The surface covered by this nanobody was formed mostly by helices, with loops at its margins, and mixed aliphatic side chains with arginines and glutamates. It belonged to a putative pre-16S rRNA nuclease from a Candidatus Saccharibacteria bacterium. All structures and outcomes here were computed, and none was checked by experiment.

Target: MTQREYILGIDYGAQRVGVAVAHEVARLPRPLQTLKNDGSLMQQLEVLVNQESVARIVVGVPRNMDGSSSEQSSACEAFANELGGRVDVPVQTFDETLSSVEAEAALKRIGKPYSKPDIDAMAASLILERYITEGANA

Starting nanobody: EVQLQASGGGLVQPGGSLRLSCAASGITFSDYWMSWYRQAPGKQREVVATISIVGYAFYQDSVEGRFTISRDMAKNTVYLQMNSLKPEDTAVYFCNAYELGKSGNEYWGQGTQVTVSS

Residues were numbered sequentially along each chain, without an antibody numbering scheme. Each variant was made from the reference, the best design up to that point, and compared with it.

Judged against the reference, the L100E variant's predicted hold on the target was far looser. The CDR3 leucine had rested against target L98, L126 and R130, and with glutamate no reliable complex emerged. A carboxylate might pair with the arginine, but placing it beside leucines probably cost too much in lost hydration.

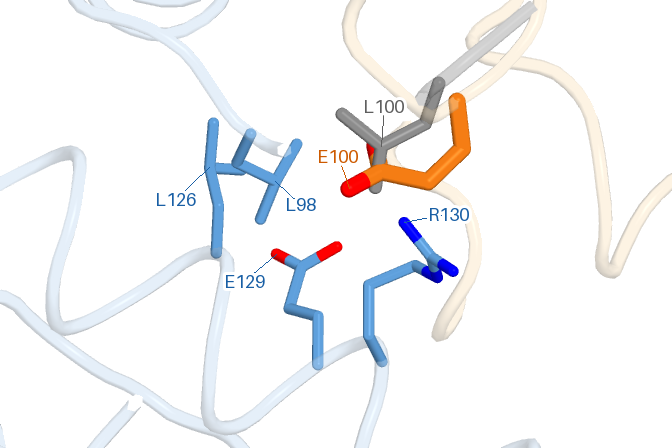
L100E overlaid on the earlier pose near target L98, L126, E129 and R130, with the old side chain gray, the new one orange and target residues blue. Here and below, any dashes link polar atoms that lie close in one sampled model; the text goes by what most predictions agree on, which may be fewer bonds.

Variant N96G behaved in the model as a severely compromised binder. This CDR3 asparagine had only grazed target R109, too little to explain why the pose became uncertain. Glycine may have loosened the base of the loop.

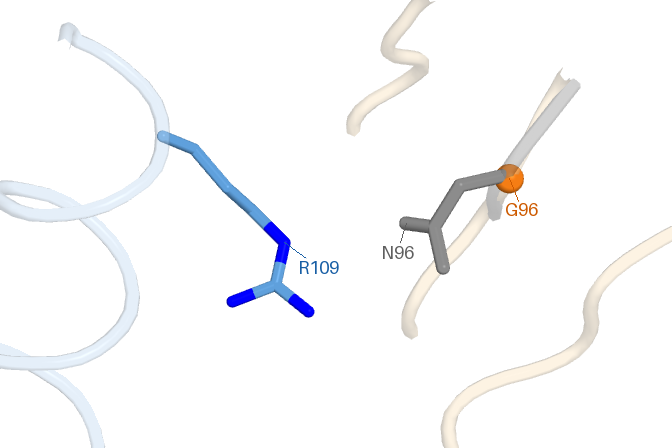
N96G overlaid on the earlier pose beside target R109.

The E106G variant ranked far below the reference for predicted binding. The CDR3 glutamate had formed a salt bridge with target R109, which glycine could not supply, and no dependable pose remained. The lost charge pair was the likely cause, perhaps compounded by a more flexible backbone.

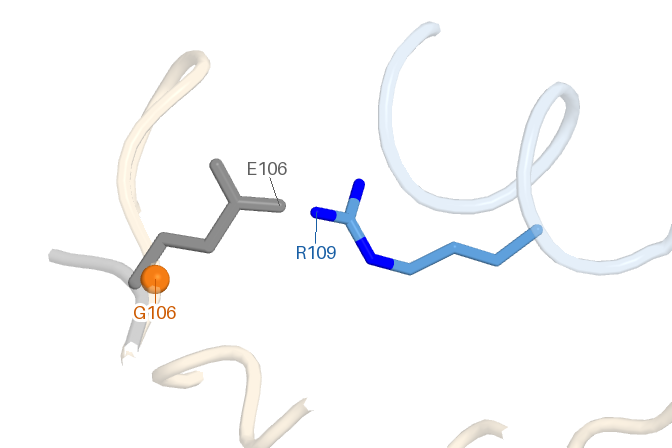
E106G overlaid on the earlier pose beside target R109.

One would expect the Y56F+Y98R variant to bind much more weakly than the reference. Y56 in CDR2 had brushed target L28, while Y98 in CDR3 had lain against target A105 and R109. The variant could not be placed reliably. Swapping a ring for a positive charge beside R109 was a plausible cause, though neither edit was isolated.

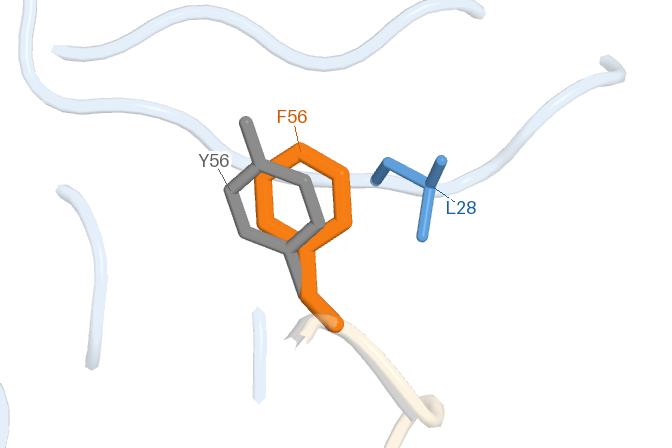
Y56F overlaid on the earlier pose beside target L28.

The F58Y+K102R variant's modelled hold was looser than that of the reference. F58 in CDR2 had leaned on target I110, and K102 in CDR3 had scarcely reached target E102. Both edits were conservative, yet the pose became uncertain, and the contacts did not show which was responsible.

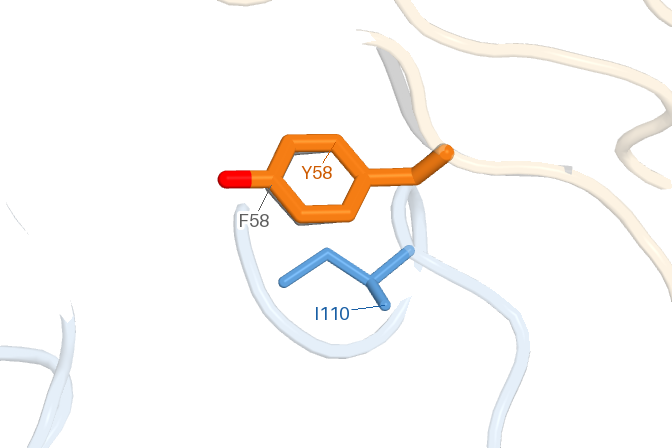
F58Y overlaid on the earlier pose beside target I110.

Variant S103D was predicted to be a much poorer binder. The CDR3 serine had no steady partner on the target, so no lost contact accounted for the ill-defined complex. Aspartate may have been repelled by nearby target E102 or may have altered the loop's shape.

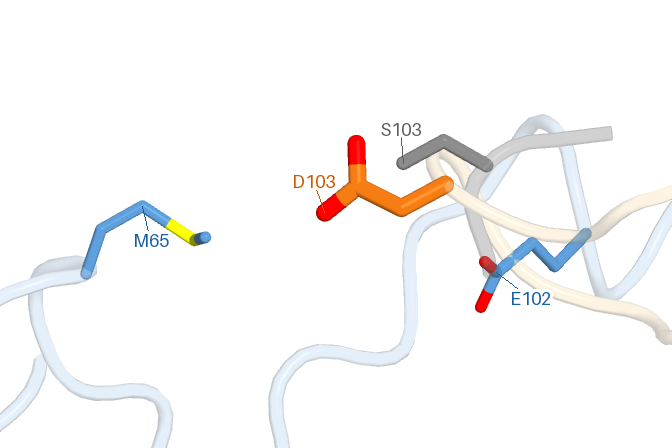
S103D overlaid on the earlier pose near target M65 and E102.

Benchmarked against the reference, Y98F ranked higher for predicted binding. The CDR3 ring kept its contacts with target A105 and R109 and now also met target E102. The tyrosine hydroxyl had shown no hydrogen bond to the target, so removing it probably let the ring settle without burying a polar group. This variant became the reference.

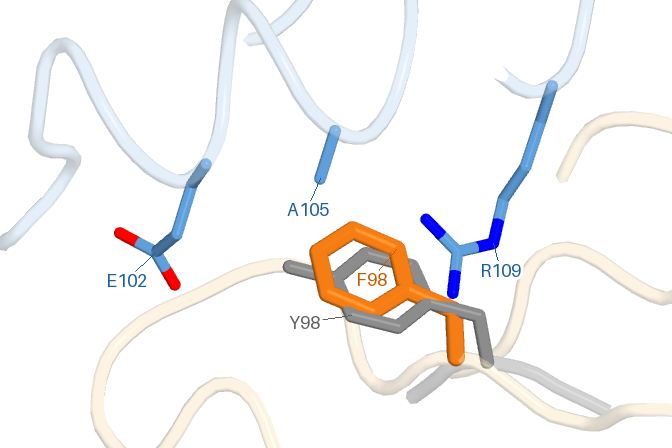
Y98F with target E102, A105 and R109.

W33F would be expected to bind far more weakly. The CDR1 tryptophan had spanned target A106, I110, L126 and E129 and donated a hydrogen bond to E129. Phenylalanine, smaller and lacking the indole NH, gave no trustworthy pose, suggesting that aromatic character alone was insufficient here.

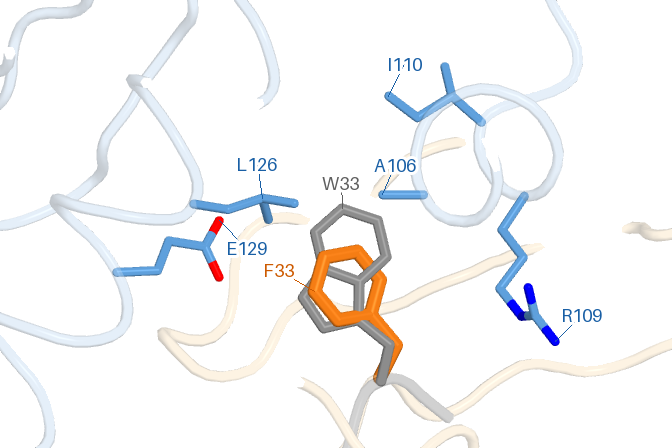
W33F with target A106, R109, I110, L126 and E129.

Judged against the reference, K102R had a looser predicted hold. The CDR3 lysine now lay against target T97, whereas arginine reached target M65 and made a backbone hydrogen bond to T97. These new contacts did not explain the decline, but the result suggested that this edit had contributed to the setback with F58Y+K102R.

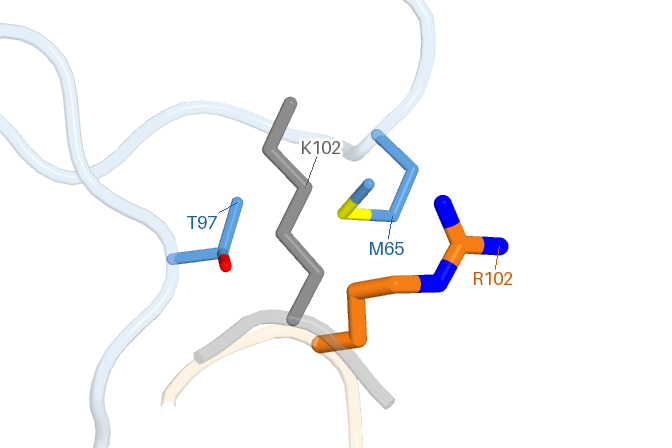
K102R with target M65 and T97.

Variant L100I behaved as an improved binder in the prediction. Isoleucine kept the packing against target L126 and R130 but gave up target L98, while binder S30 in CDR1 gained a backbone hydrogen bond to R130. The branched side chain may have seated the loops better while keeping the site nonpolar. L100I joined Y98F in the reference.

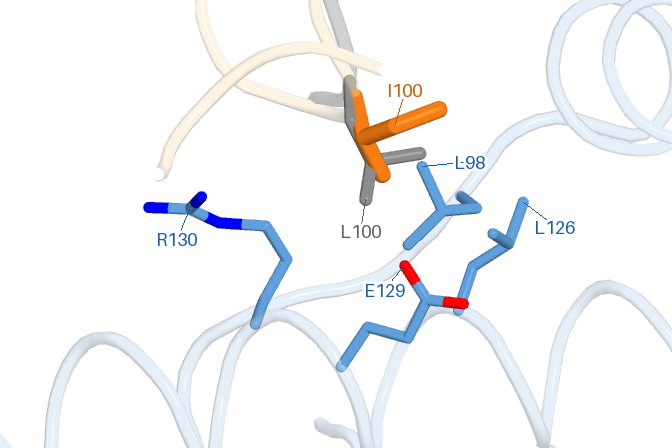
L100I with target L98, L126, E129 and R130.

The W33A+K102D variant ranked far lower for computed binding. Binder W33 had by then added target M122 to its contacts, and binder K102 sat near the like charge of target R130. Aspartate might have relieved that repulsion, but alanine removed the whole indole, and no reliable complex formed. The earlier W33F result made the tryptophan's loss the likelier cause.

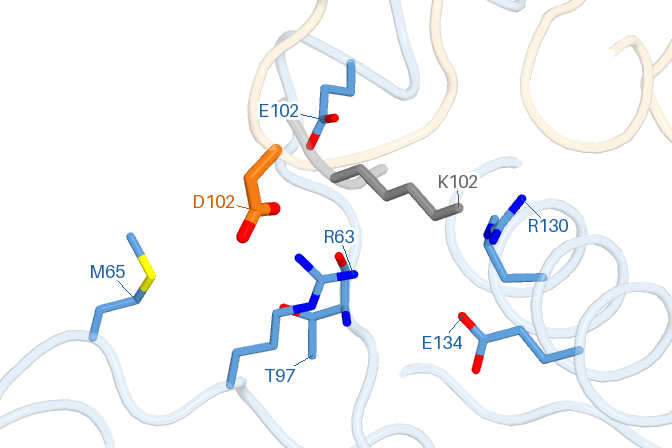
K102D overlaid on the earlier pose near target residues including T97, E102 and R130.

One would expect S30D+F58S to bind much less tightly than the reference. Binder S30 had made its backbone hydrogen bond to target R130, and binder F58 had covered target I110. The variant's placement was uncertain. Serine was probably too small and polar to replace the ring, although the aspartate could also have contributed.

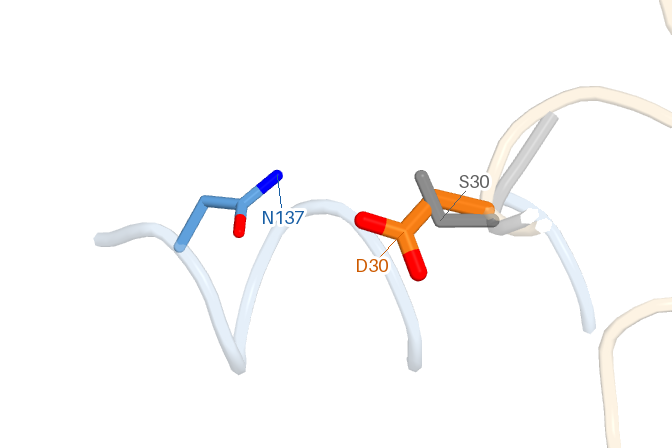
S30D overlaid on the earlier pose near target N137.

The F98Y+K102L variant's predicted hold was far looser. It restored the hydroxyl to the ring lying on target A105 and R109 and removed the positive charge near target R130, leaving no convincing pose. The reversal undid an earlier gain, but leucine's share of the loss could not be separated.

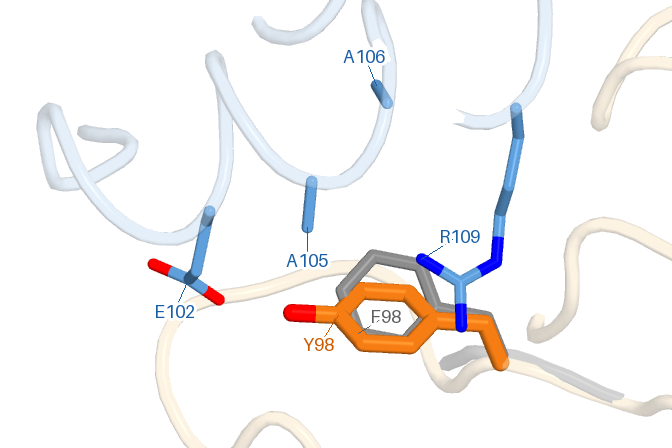
F98Y overlaid on the earlier pose with target E102, A105, A106 and R109.

Variant E99R was modelled as a heavily compromised binder. Neither side chain at this CDR3 position touched the target steadily, yet binder S30 lost its hydrogen bond to target R130, binder D31 its salt bridge to that arginine, and binder W33 its contact with target I110. The charge reversal seemed to act indirectly, perhaps by rearranging the loops.

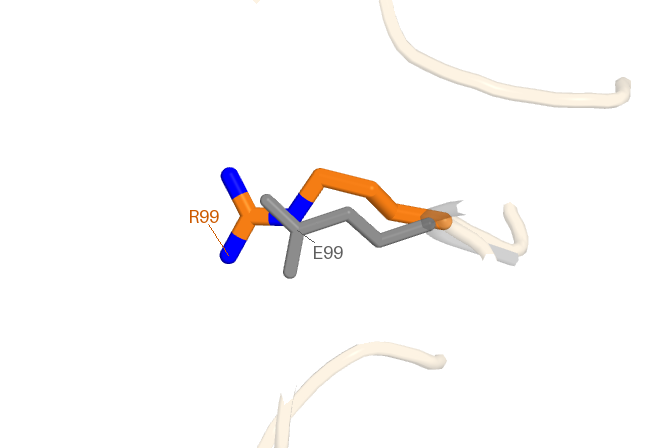
E99R, with no target residue close enough to be drawn.

Benchmarked against the reference, T50Q ranked far lower for predicted binding. The CDR2 threonine had nestled against target R109 and hydrogen-bonded to its backbone. Glutamine, which gave no dependable pose, could also donate hydrogen bonds but was probably too long for so close an approach.

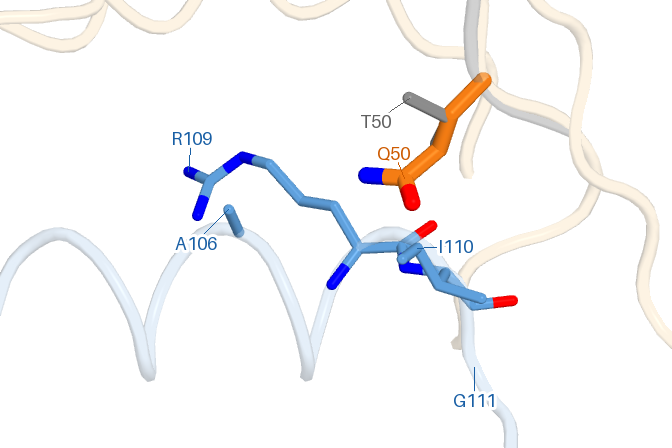
T50Q overlaid on the earlier pose near target A106, R109, I110 and G111.

S52M+F58Y would be expected to bind more tightly than the reference. In CDR2, S52 had only skimmed target E129, whereas methionine lay across target L28, P29 and E129. Binder Y58 kept the contact with target I110. Binder I53 and V54 gained backbone hydrogen bonds to E129, while binder G101 lost one to target E102. Methionine plausibly filled space against the nonpolar loop, but neither edit was tested alone. Both were carried forward.

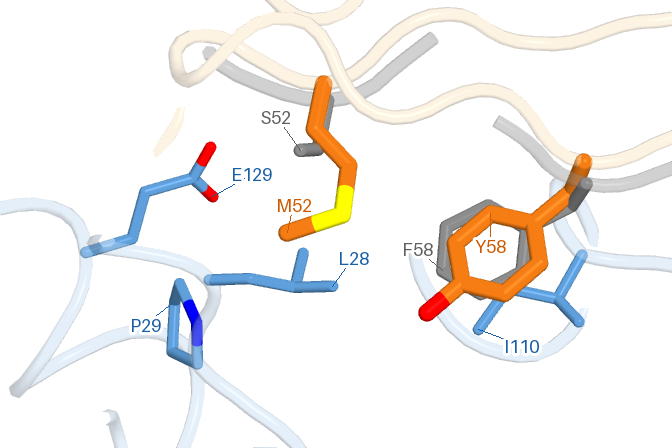
S52M+F58Y with target L28, P29, I110 and E129.

Judged against this reference, Y58D had a far looser modelled hold. The binder's tyrosine had rested on target I110, and with aspartate the pose became unreliable. A short, charged side chain presumably could not cover the isoleucine, in keeping with the result for S30D+F58S.

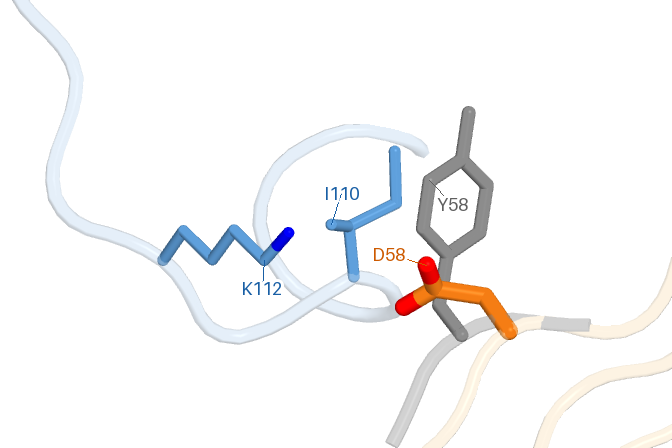
Y58D overlaid on the earlier pose near target I110 and K112.

Variant S103T behaved in the prediction as a binder about equivalent to the reference. Serine and threonine alike only grazed target E102, so this CDR3 position appeared to tolerate an extra methyl group where it had not tolerated aspartate. The edit was not retained.

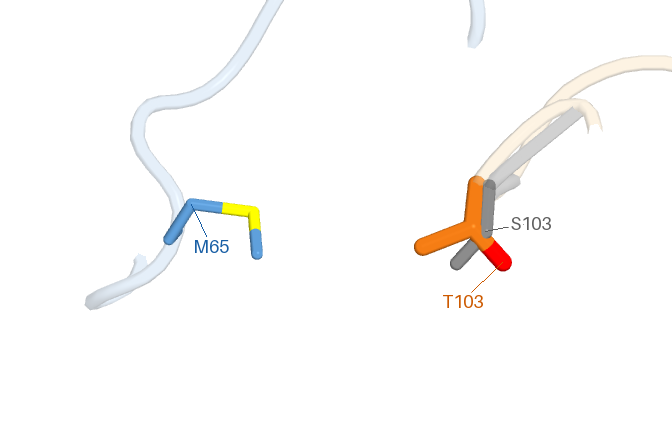
S103T near target M65.

The best design overall carried S52M+F58Y+Y98F+L100I. It ranked far above the starting nanobody for predicted binding, and its interface was modelled with confidence.

Final nanobody: EVQLQASGGGLVQPGGSLRLSCAASGITFSDYWMSWYRQAPGKQREVVATIMIVGYAYYQDSVEGRFTISRDMAKNTVYLQMNSLKPEDTAVYFCNAFEIGKSGNEYWGQGTQVTVSS

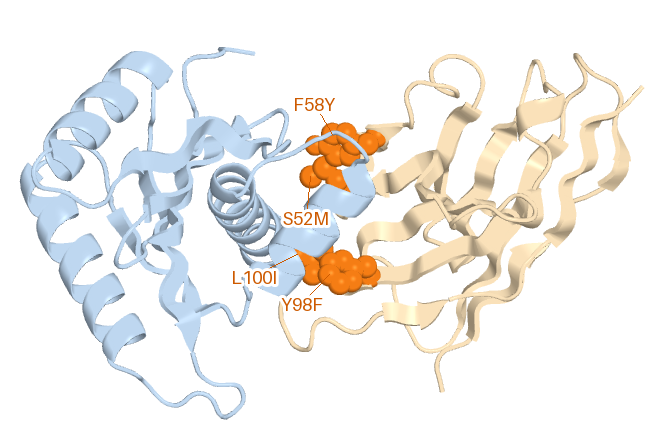
The final complex, with the target pale blue, the binder pale orange and side chains that differ from the start as orange spheres.

The predictions favored a binder that covered the target's nonpolar patches while engaging its charged residues. Tryptophan at binder position 33 spanned target A106, I110 and L126 and hydrogen-bonded to E129. Target R109 was surrounded by the binder's short, polar T50, acidic E106, amide-bearing N96 and a ring at 98, preferably phenylalanine. Target I110 suited an aromatic residue at binder position 58, and target L126 and R130 an aliphatic one at 100, with isoleucine preferred. Binder S30 and D31 also engaged R130. Methionine at binder position 52, introduced together with tyrosine at 58, extended the interface over target L28 and P29.

The predictions disfavored shrinking binder W33, lengthening T50, placing glycine at 96 or 106, and putting acids at 58, 100 or 103. Arginine at binder positions 99 and 102 also fared poorly, so having few contacts did not make a position safe to change.